Researcher: The target is the barrier-to-autointegration factor-like protein of Cololabis saira: MADDTKKHRAFVAELMWSKPVTALPGIGEKKLGKNLRTQGFTRASAVLGHFVQMGRDPEKFKKWLKDDIRAKIHQADLCTRALVEWCDAFL

The starting nanobody, numbered sequentially along its chain: QVQLQESGGGLVQAGGSLRLSCAASGRTSNIYTYGWFRQAPGKEREFVAAVDTVGDRTYNADSVKGRFTISRDNAKNTVSLQMNSLKPEDTAVYYCAAARSLRIEREYYAYWGQGTQVTVSS

Backbone model:
Amino acid sequence: MADDTKKHRAFVAELMWSKPVTALPGIGEKKLGKNLRTQGFTRASAVLGHFVQMGRDPEKFKKWLKDDIRAKIHQADLCTRALVEWCDAFL
Amino acid sequence: QVQLQESGGGLVQAGGSLRLSCAASGRTSNIYTYGWFRQAPGKEREFVAAVDTVGDRTYNADSVKGRFTISRDNAKNTVSLQMNSLKPEDTAVYYCAAARSLRIEREYYAYWGQGTQVTVSS
Repeated sequence: MADDTKKHRAFVAELMWSKPVTALPGIGEKKLGKNLRTQGFTRASAVLGHFVQMGRDPEKFKKWLKDDIRAKIHQADLCTRALVEWCDAFL
Repeated sequence: QVQLQESGGGLVQAGGSLRLSCAASGRTSNIYTYGWFRQAPGKEREFVAAVDTVGDRTYNADSVKGRFTISRDNAKNTVSLQMNSLKPEDTAVYYCAAARSLRIEREYYAYWGQGTQVTVSS
């Protein structure tokens, strides 16, 4: 029962290259994408870097998404799960 | 670098209940899956249930669906298995396991507890 949405599968299937933050599952253009860019995160790889800097700790990363980026619980879960799975595949 | 210690096993009558607990210590921040497995004498270790640490999504083997519930307490670094409607065929050593992957297949679990005996009498 892994997340099998089209966006999730596309994100975890390949290297990030220069994908925008809105390629991340749970991150849309109108709110969270804008909030991330305001905080200096323009590319998905920068968000990945922040996740890694936090020790790849889902609780710390979700808390940051919720508190600083204003993600709802579901959005934070989707984004975090995608990054964990991406790291498992490519790191 | 992760230590797992099970507790709560014992002898119980068929139809009864037990609650197993697993305490995790060490470097647990990037454990993404906790699981329970069991092994009856002469049989292979088999999957029972798993829970992930991202969104607490749970998974159960068909043989225990509706009877067993896995849950996690993040603050206490504990994983529990509530076992209801126990049958003699549930008799086994139960092992807690942990993985640095979201996969729930046996081969992804790098850390294992010592096991706790559950015996269900008829």

Modeller: The structures and binding effects here are all computed, and however reasonable they look, none is a measurement.

Researcher: What do S29G and Y32L, both in the nanobody's CDR1, do to the starting design?

Modeller: They bring a large predicted loss. In the start, our baseline, S29 rests against target D57, while Y32 hydrogen-bonds to the backbone of target R56 and lies against target P58 and V84. The mutant cannot be placed reliably. Leucine's side chain cannot hydrogen-bond and glycine loosens loops, so either could be responsible.

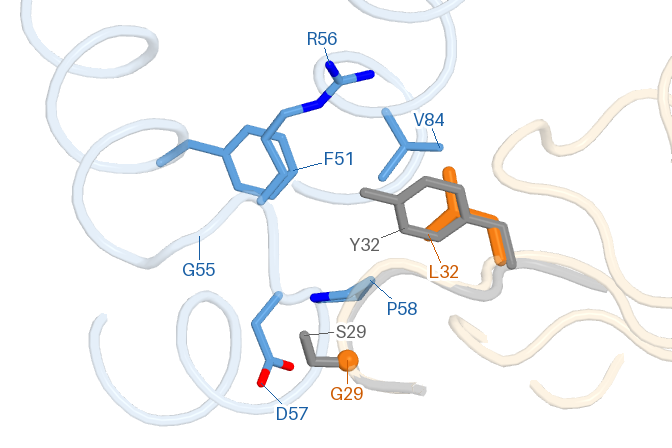
Y32L and S29G near target R56, D57, P58 and V84, with old side chains gray, new ones orange and target residues blue. Throughout, dashed lines are the polar contacts of just the one model drawn; the text follows the consensus of the predictions, so the two can differ.

Researcher: What about Y32W, with R57F in CDR2?

Modeller: Predicted affinity falls sharply, and the binding mode becomes uncertain. Tryptophan is bulkier than Y32, with its hydrogen-bond donor placed differently. Phenylalanine removes R57's charge from beside target R81, but presumably also its hydrogen bond to the backbone of target M1.

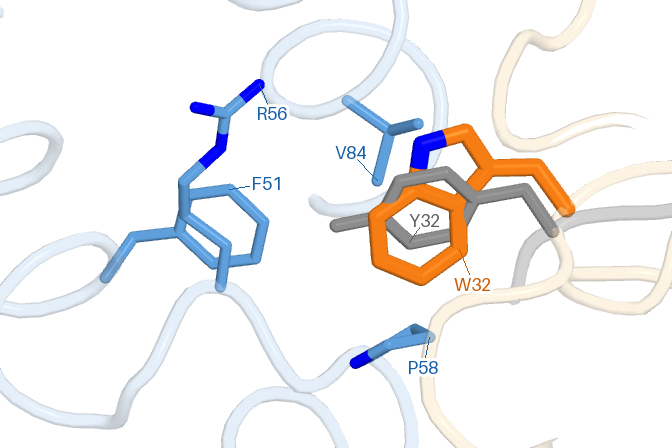
Y32W beside target F51, R56, P58 and V84.

Researcher: And R57Y with Y59L, both in CDR2?

Modeller: That mutant badly underperforms in silico, with no dependable placement. R57 and Y59 both meet target M1 in the baseline, so changing them together may unsettle the contact with the target's N-terminus.

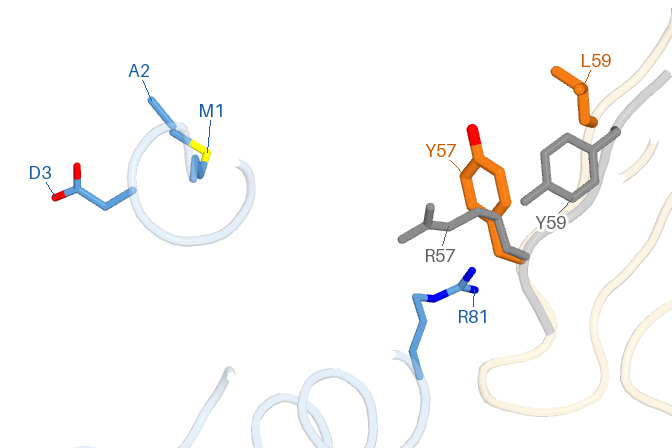
R57Y and Y59L near target M1, A2, D3 and R81.

Researcher: How does S29Q fare with G55S in CDR2?

Modeller: The pair is predicted to be beneficial and becomes the baseline. Q29 lies against target D57, as serine does. The binder's G55 only skims target K62, D77 and R81, whereas S55 nestles against D77 and hydrogen-bonds to R81. That small polar addition is the likelier cause, though the edits are not separated.

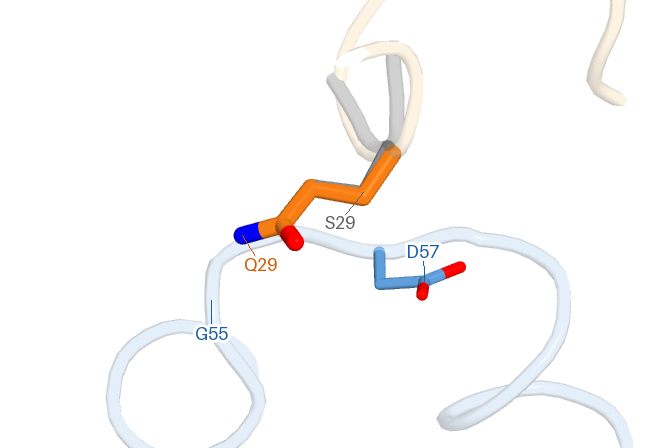
S29Q beside target G55 and D57.

Researcher: What happens with T53S and Y59P in CDR2?

Modeller: Predicted affinity drops steeply, and no clear pose emerges. In this baseline T53 only grazes target P58, and Y59 target R81, so direct contacts explain little. Proline restricts the backbone and lacks an amide hydrogen, which may distort the strand supporting the loop.

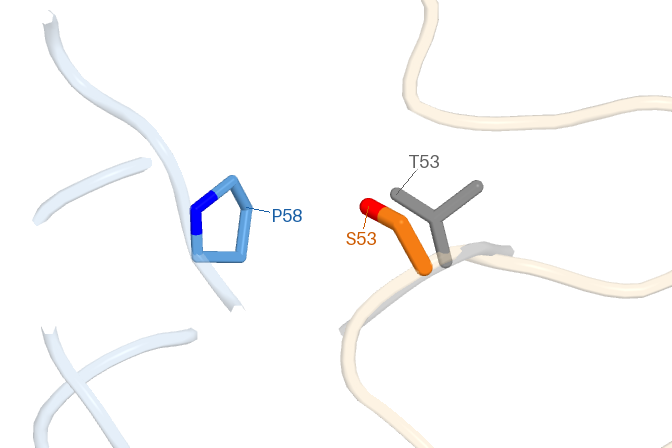
T53S next to target P58.

Researcher: Suppose CDR1 takes Q29S and N30S.

Modeller: The predicted loss is large. Position 29 still touches target D57, and S30 brushes target G55 and R56 just as N30 does. With the contacts essentially unchanged, they do not account for this result.

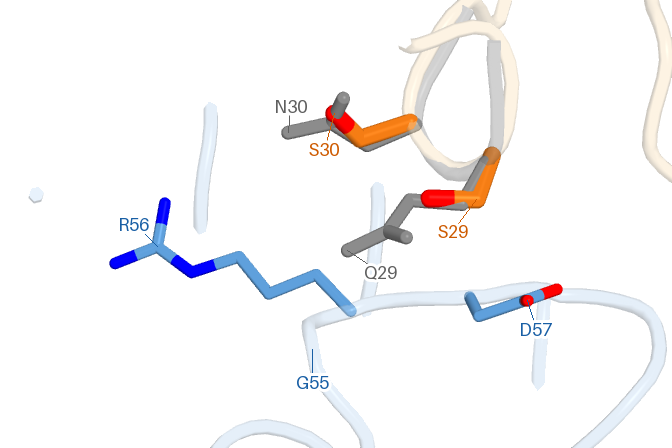
Q29S and N30S near target G55, R56 and D57.

Researcher: What about Y32T with Y59F?

Modeller: Together they are predicted to be strongly deleterious, leaving the pose unresolved. Y59F only removes a hydroxyl from a residue marginal to the interface. Threonine seems the greater problem, being probably too short to reach the backbone of target R56 or cover target P58 and V84 as Y32 does.

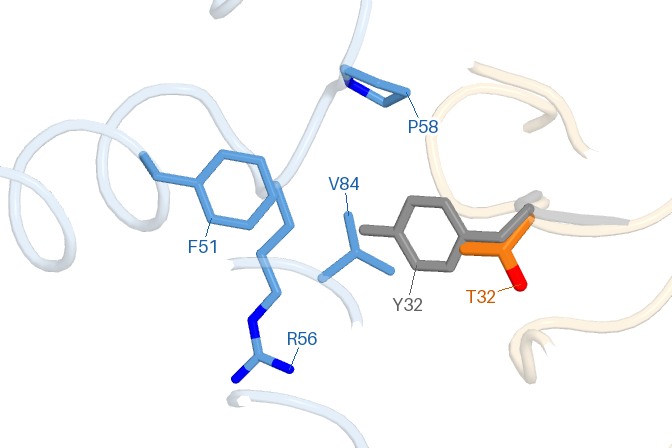
Y32T overlaid on the baseline's pose, with target F51, R56, P58 and V84.

Researcher: And T53R with S55V in CDR2?

Modeller: They are predicted to be neutral, so the baseline stays. R53 turns a glancing contact with target P58 into a closer one and forms salt bridges with target D57 and E59. V55 sits against target D77 and R81 but gives up serine's hydrogen bond to R81. The effects may cancel, or both may be small.

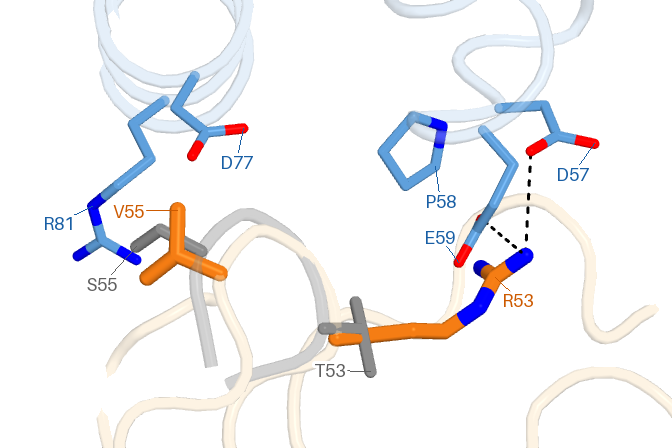
S55V and T53R among target D57, P58, E59, D77 and R81.

Researcher: How about N30S combined with R57T?

Modeller: This mutant underperforms by a wide margin in silico and has no trustworthy pose. N30 only skirts target G55 and R56, while R57 lies along target R81 despite their like charges. Shortening R57 may cost useful contact, but N30S also appears in an earlier predicted loss, so the cause is open.

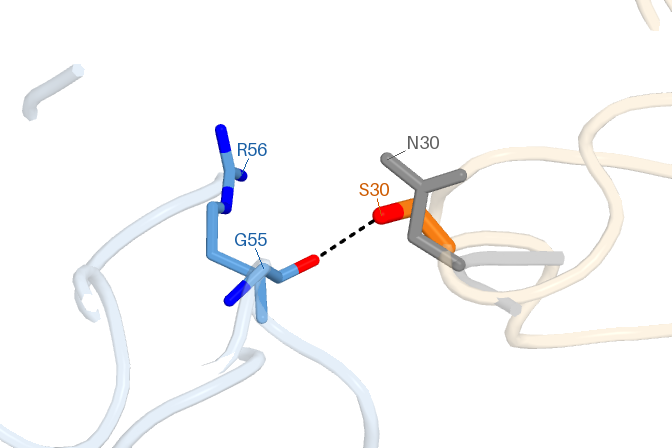
N30S near target G55 and R56.

Researcher: What do N30Q in CDR1 and V54I in CDR2 give?

Modeller: A predicted gain, and both enter the baseline. The longer Q30 hydrogen-bonds to the backbone of target G55 and leans on target R56, which asparagine scarcely reaches. I54 keeps valine's backbone hydrogen bond to target K62 and its contact with target T80 and R81, and extends to target P58 and D77. The binder's L102 loses contact with R81. Each edit adds one carbon, plausibly filling spare room, though neither can be credited alone.

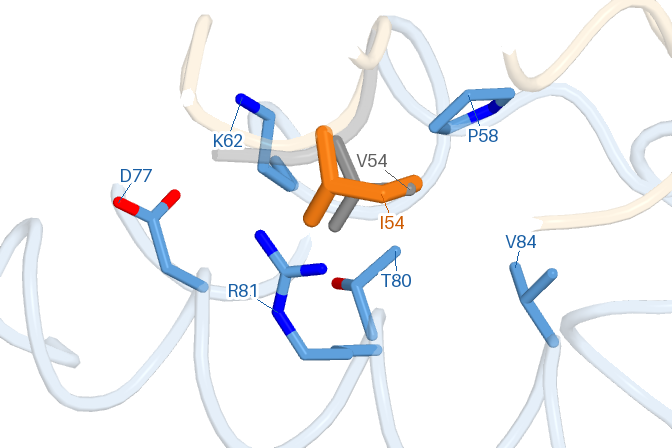
V54I among target P58, K62, D77, T80, R81 and V84.

Researcher: What if Y32L is paired with S101D in CDR3?

Modeller: Predicted affinity falls heavily, with no settled binding mode. Leucine again replaces the ring that bonds to the backbone of target R56. S101 hydrogen-bonds to target D88, and an aspartate there would probably repel that carboxylate.

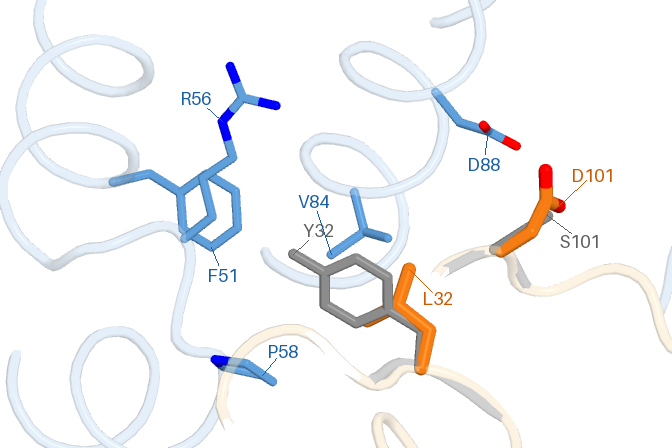
Y32L and S101D overlaid on the baseline's pose, with target R56, P58, V84 and D88.

Researcher: And Q29V with Y108R in CDR3?

Modeller: This mutant outperforms in silico and takes over as the baseline. V29 keeps the contact with target D57. Y108 has no lasting contact with the target, but R108 forms a salt bridge with target D88, and the binder's L102 regains target R81. Pairing that acid with a long positive side chain is a plausible reason, although valine may contribute.

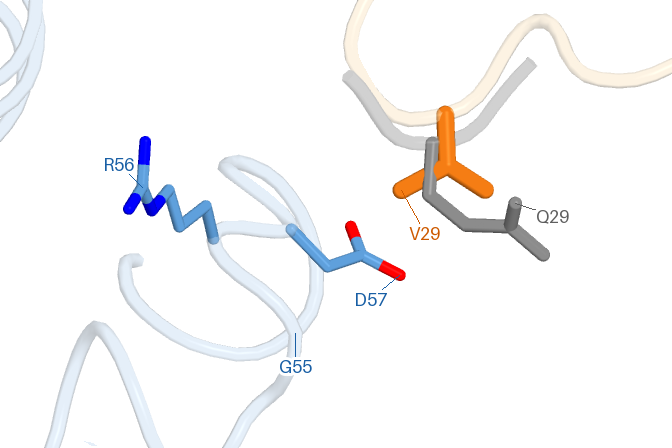
Q29V beside target G55, R56 and D57.

Researcher: What about R57K, with R103N in CDR3?

Modeller: They are predicted to be deleterious. R57 now lies against target A2 and R81 and forms a salt bridge with target D4, whereas K57 merely brushes R81. N103 loses arginine's contact with target M1. Both edits retreat from the target's N-terminus, and positive charge alone seems insufficient to keep the contacts at 57.

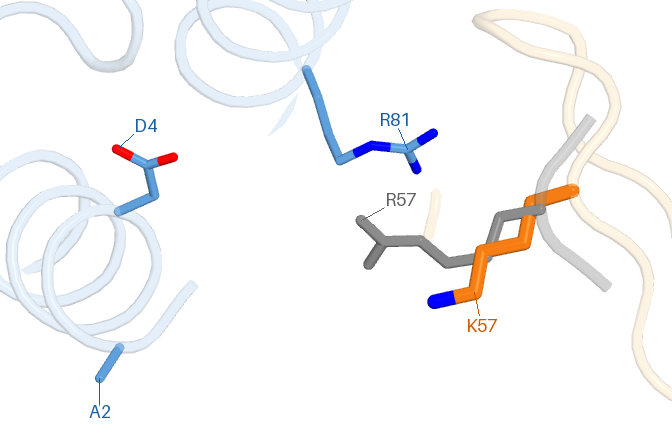
R57K near target A2, D4 and R81.

Researcher: How do S55R in CDR2 and L102Y in CDR3 fare?

Modeller: They give a large predicted loss, and the complex cannot be modelled with confidence. Arginine puts bulk and positive charge where S55 hydrogen-bonds to target R81. Tyrosine may be too big for the spot L102 fills against target R81 and V84. Either could crowd that helix.

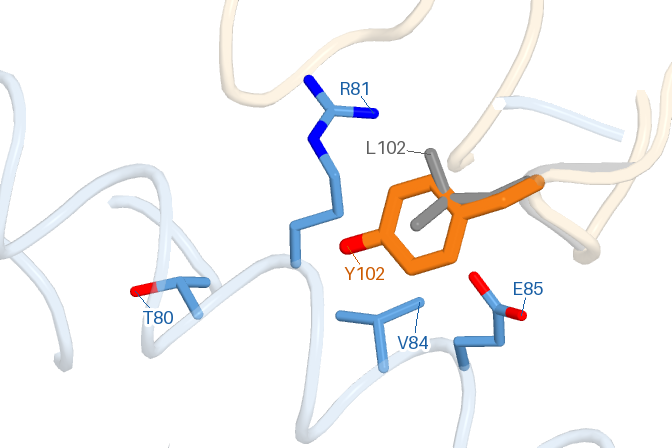
L102Y overlaid on the baseline's pose, with target T80, R81, V84 and E85.

Researcher: Suppose we take Q30T and S101T.

Modeller: Predicted affinity falls a long way. The hydrogen bonds to target G55 and D88 survive, but T30 no longer leans on target R56. Elsewhere V29 leaves target D57 and R108 loses its salt bridge with D88, although R57 gains one with target D3. The branched threonines may shift their loops enough to disturb neighbours.

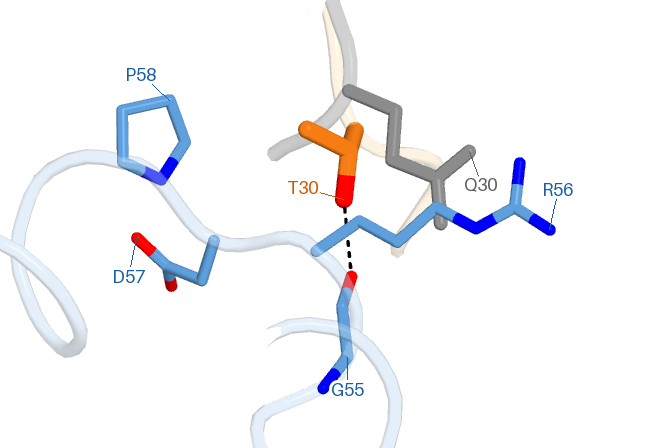
Q30T near target G55, R56, D57 and P58.

Researcher: What about V29I with Y32L in CDR1?

Modeller: The mutant is predicted to be strongly deleterious, and its placement is unreliable. Isoleucine only modestly enlarges the residue touching target D57. Y32L now accompanies a large predicted loss with three different partners, which points to the missing tyrosine.

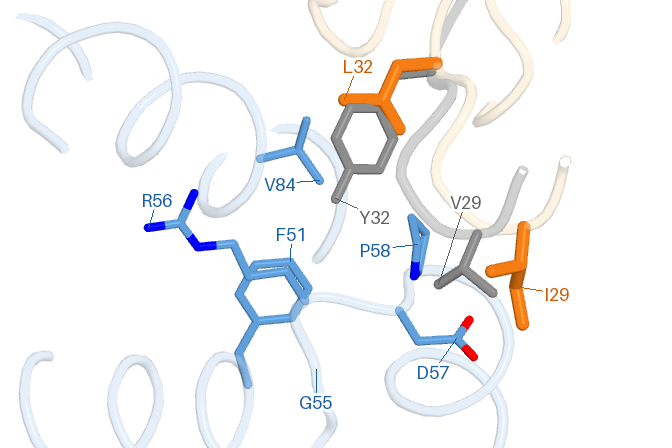
Y32L and V29I near target R56, D57, P58 and V84.

Researcher: And S101K with R103N in CDR3?

Modeller: They underperform badly in silico. K101 replaces serine's hydrogen bond to target D88 with a salt bridge, but R108 loses its own bridge to that residue. N103 trades contact with target M1 for a hydrogen bond to target E85. Lysine may simply displace R108 from their shared partner, though R103N could also be costly.

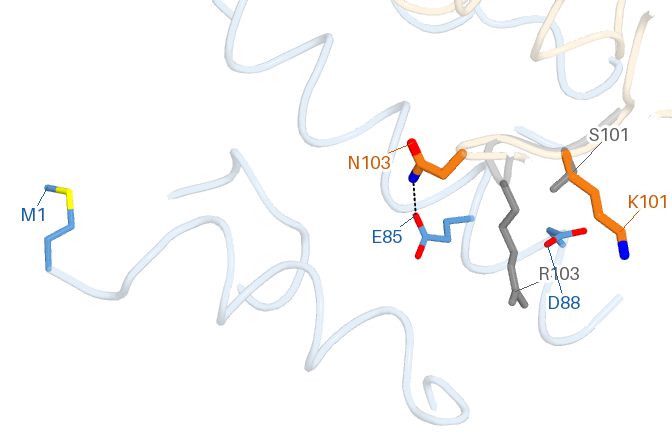
S101K and R103N with target M1, E85 and D88.

Researcher: What do R57M and L102P do?

Modeller: The result is a predicted loss. M57 keeps target A2 but loses the salt bridge with target D4 and the contact with target R81. P102 also leaves R81, touching target V84, E85 and D88, while the binder's I54 swaps target P58 for V84. Any relief from removing the charge beside R81 apparently fails to offset these changes.

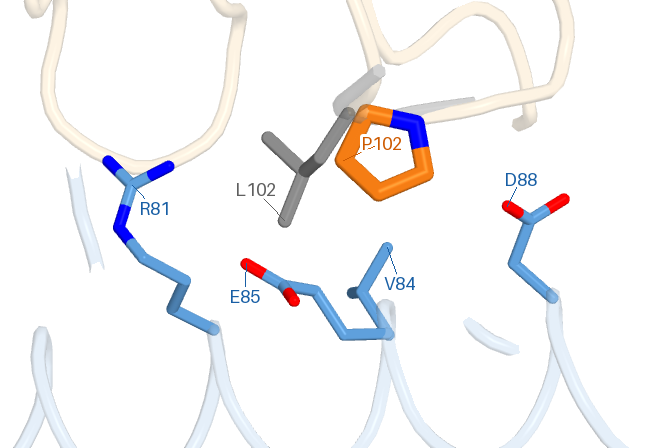
L102P beside target R81, V84, E85 and D88.

Researcher: How about V29L with Y32F?

Modeller: Predicted affinity drops sharply, with no convincing pose. Phenylalanine keeps a ring that could cover target P58 and V84, but lacks the hydroxyl that presumably bonds to the backbone of target R56. That suggests the hydroxyl matters, although the larger leucine beside target D57 may share the blame.

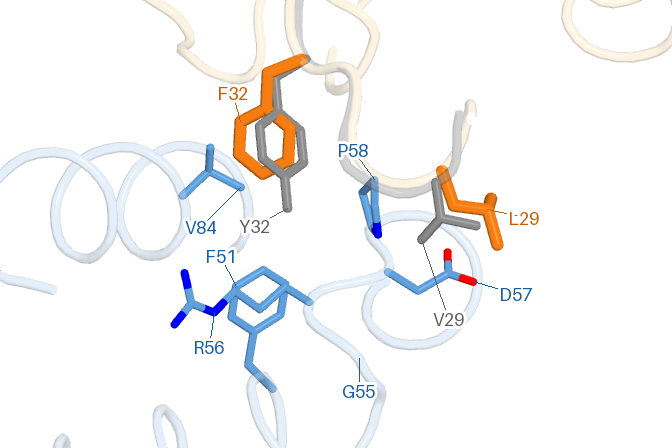
Y32F and V29L overlaid on the baseline's pose, with target R56, D57, P58 and V84.

Researcher: Which design comes out best overall?

Modeller: The current baseline, which carries S29V, N30Q, V54I, G55S and Y108R. It has a confidently modelled interface and a large predicted gain over the start. Its sequence is: QVQLQESGGGLVQAGGSLRLSCAASGRTVQIYTYGWFRQAPGKEREFVAAVDTISDRTYNADSVKGRFTISRDNAKNTVSLQMNSLKPEDTAVYYCAAARSLRIERERYAYWGQGTQVTVSS

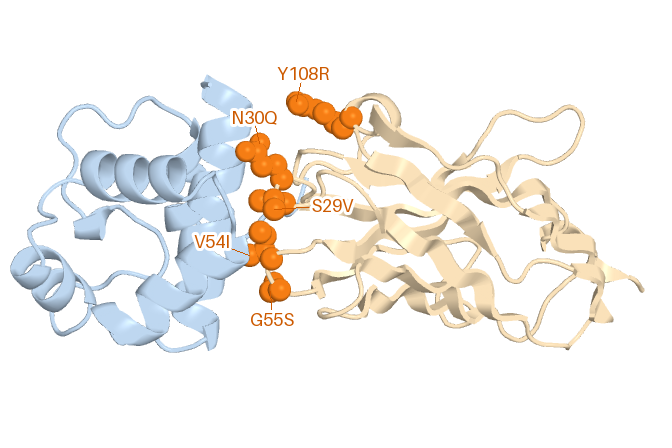
The whole final complex, with the target pale blue, the binder pale orange and side chains that differ from the start as orange spheres.

Researcher: So what does this target want from a binder?

Modeller: In CDR1, the predictions favor tyrosine at 32, bonding to the backbone of target R56 and covering target P58 and V84. Every mutant replacing it suffers a large predicted loss, though always with a second edit. Beside it, they favor glutamine at 30, long enough to lean on R56 while bonding to target G55, and accept valine at 29.

Around target R81, they favor the binder's acidic D52 for a salt bridge, hydrophobic I54 and L102 for close contact, and small, polar S55 for a hydrogen bond. Arginine at 57 is preferred despite the like charge, perhaps because it reaches target D4, and it joins Y59 and R103 along the target's N-terminus. At target D88, they favor serine at 101 with arginine at 108.

The predictions argue against bulky replacements at 55 and 102 together, proline at 59 or 102, and either charge at 101, with the caution that these all come from paired edits. An added salt bridge alone is no assurance of higher predicted affinity, especially when it displaces an existing one.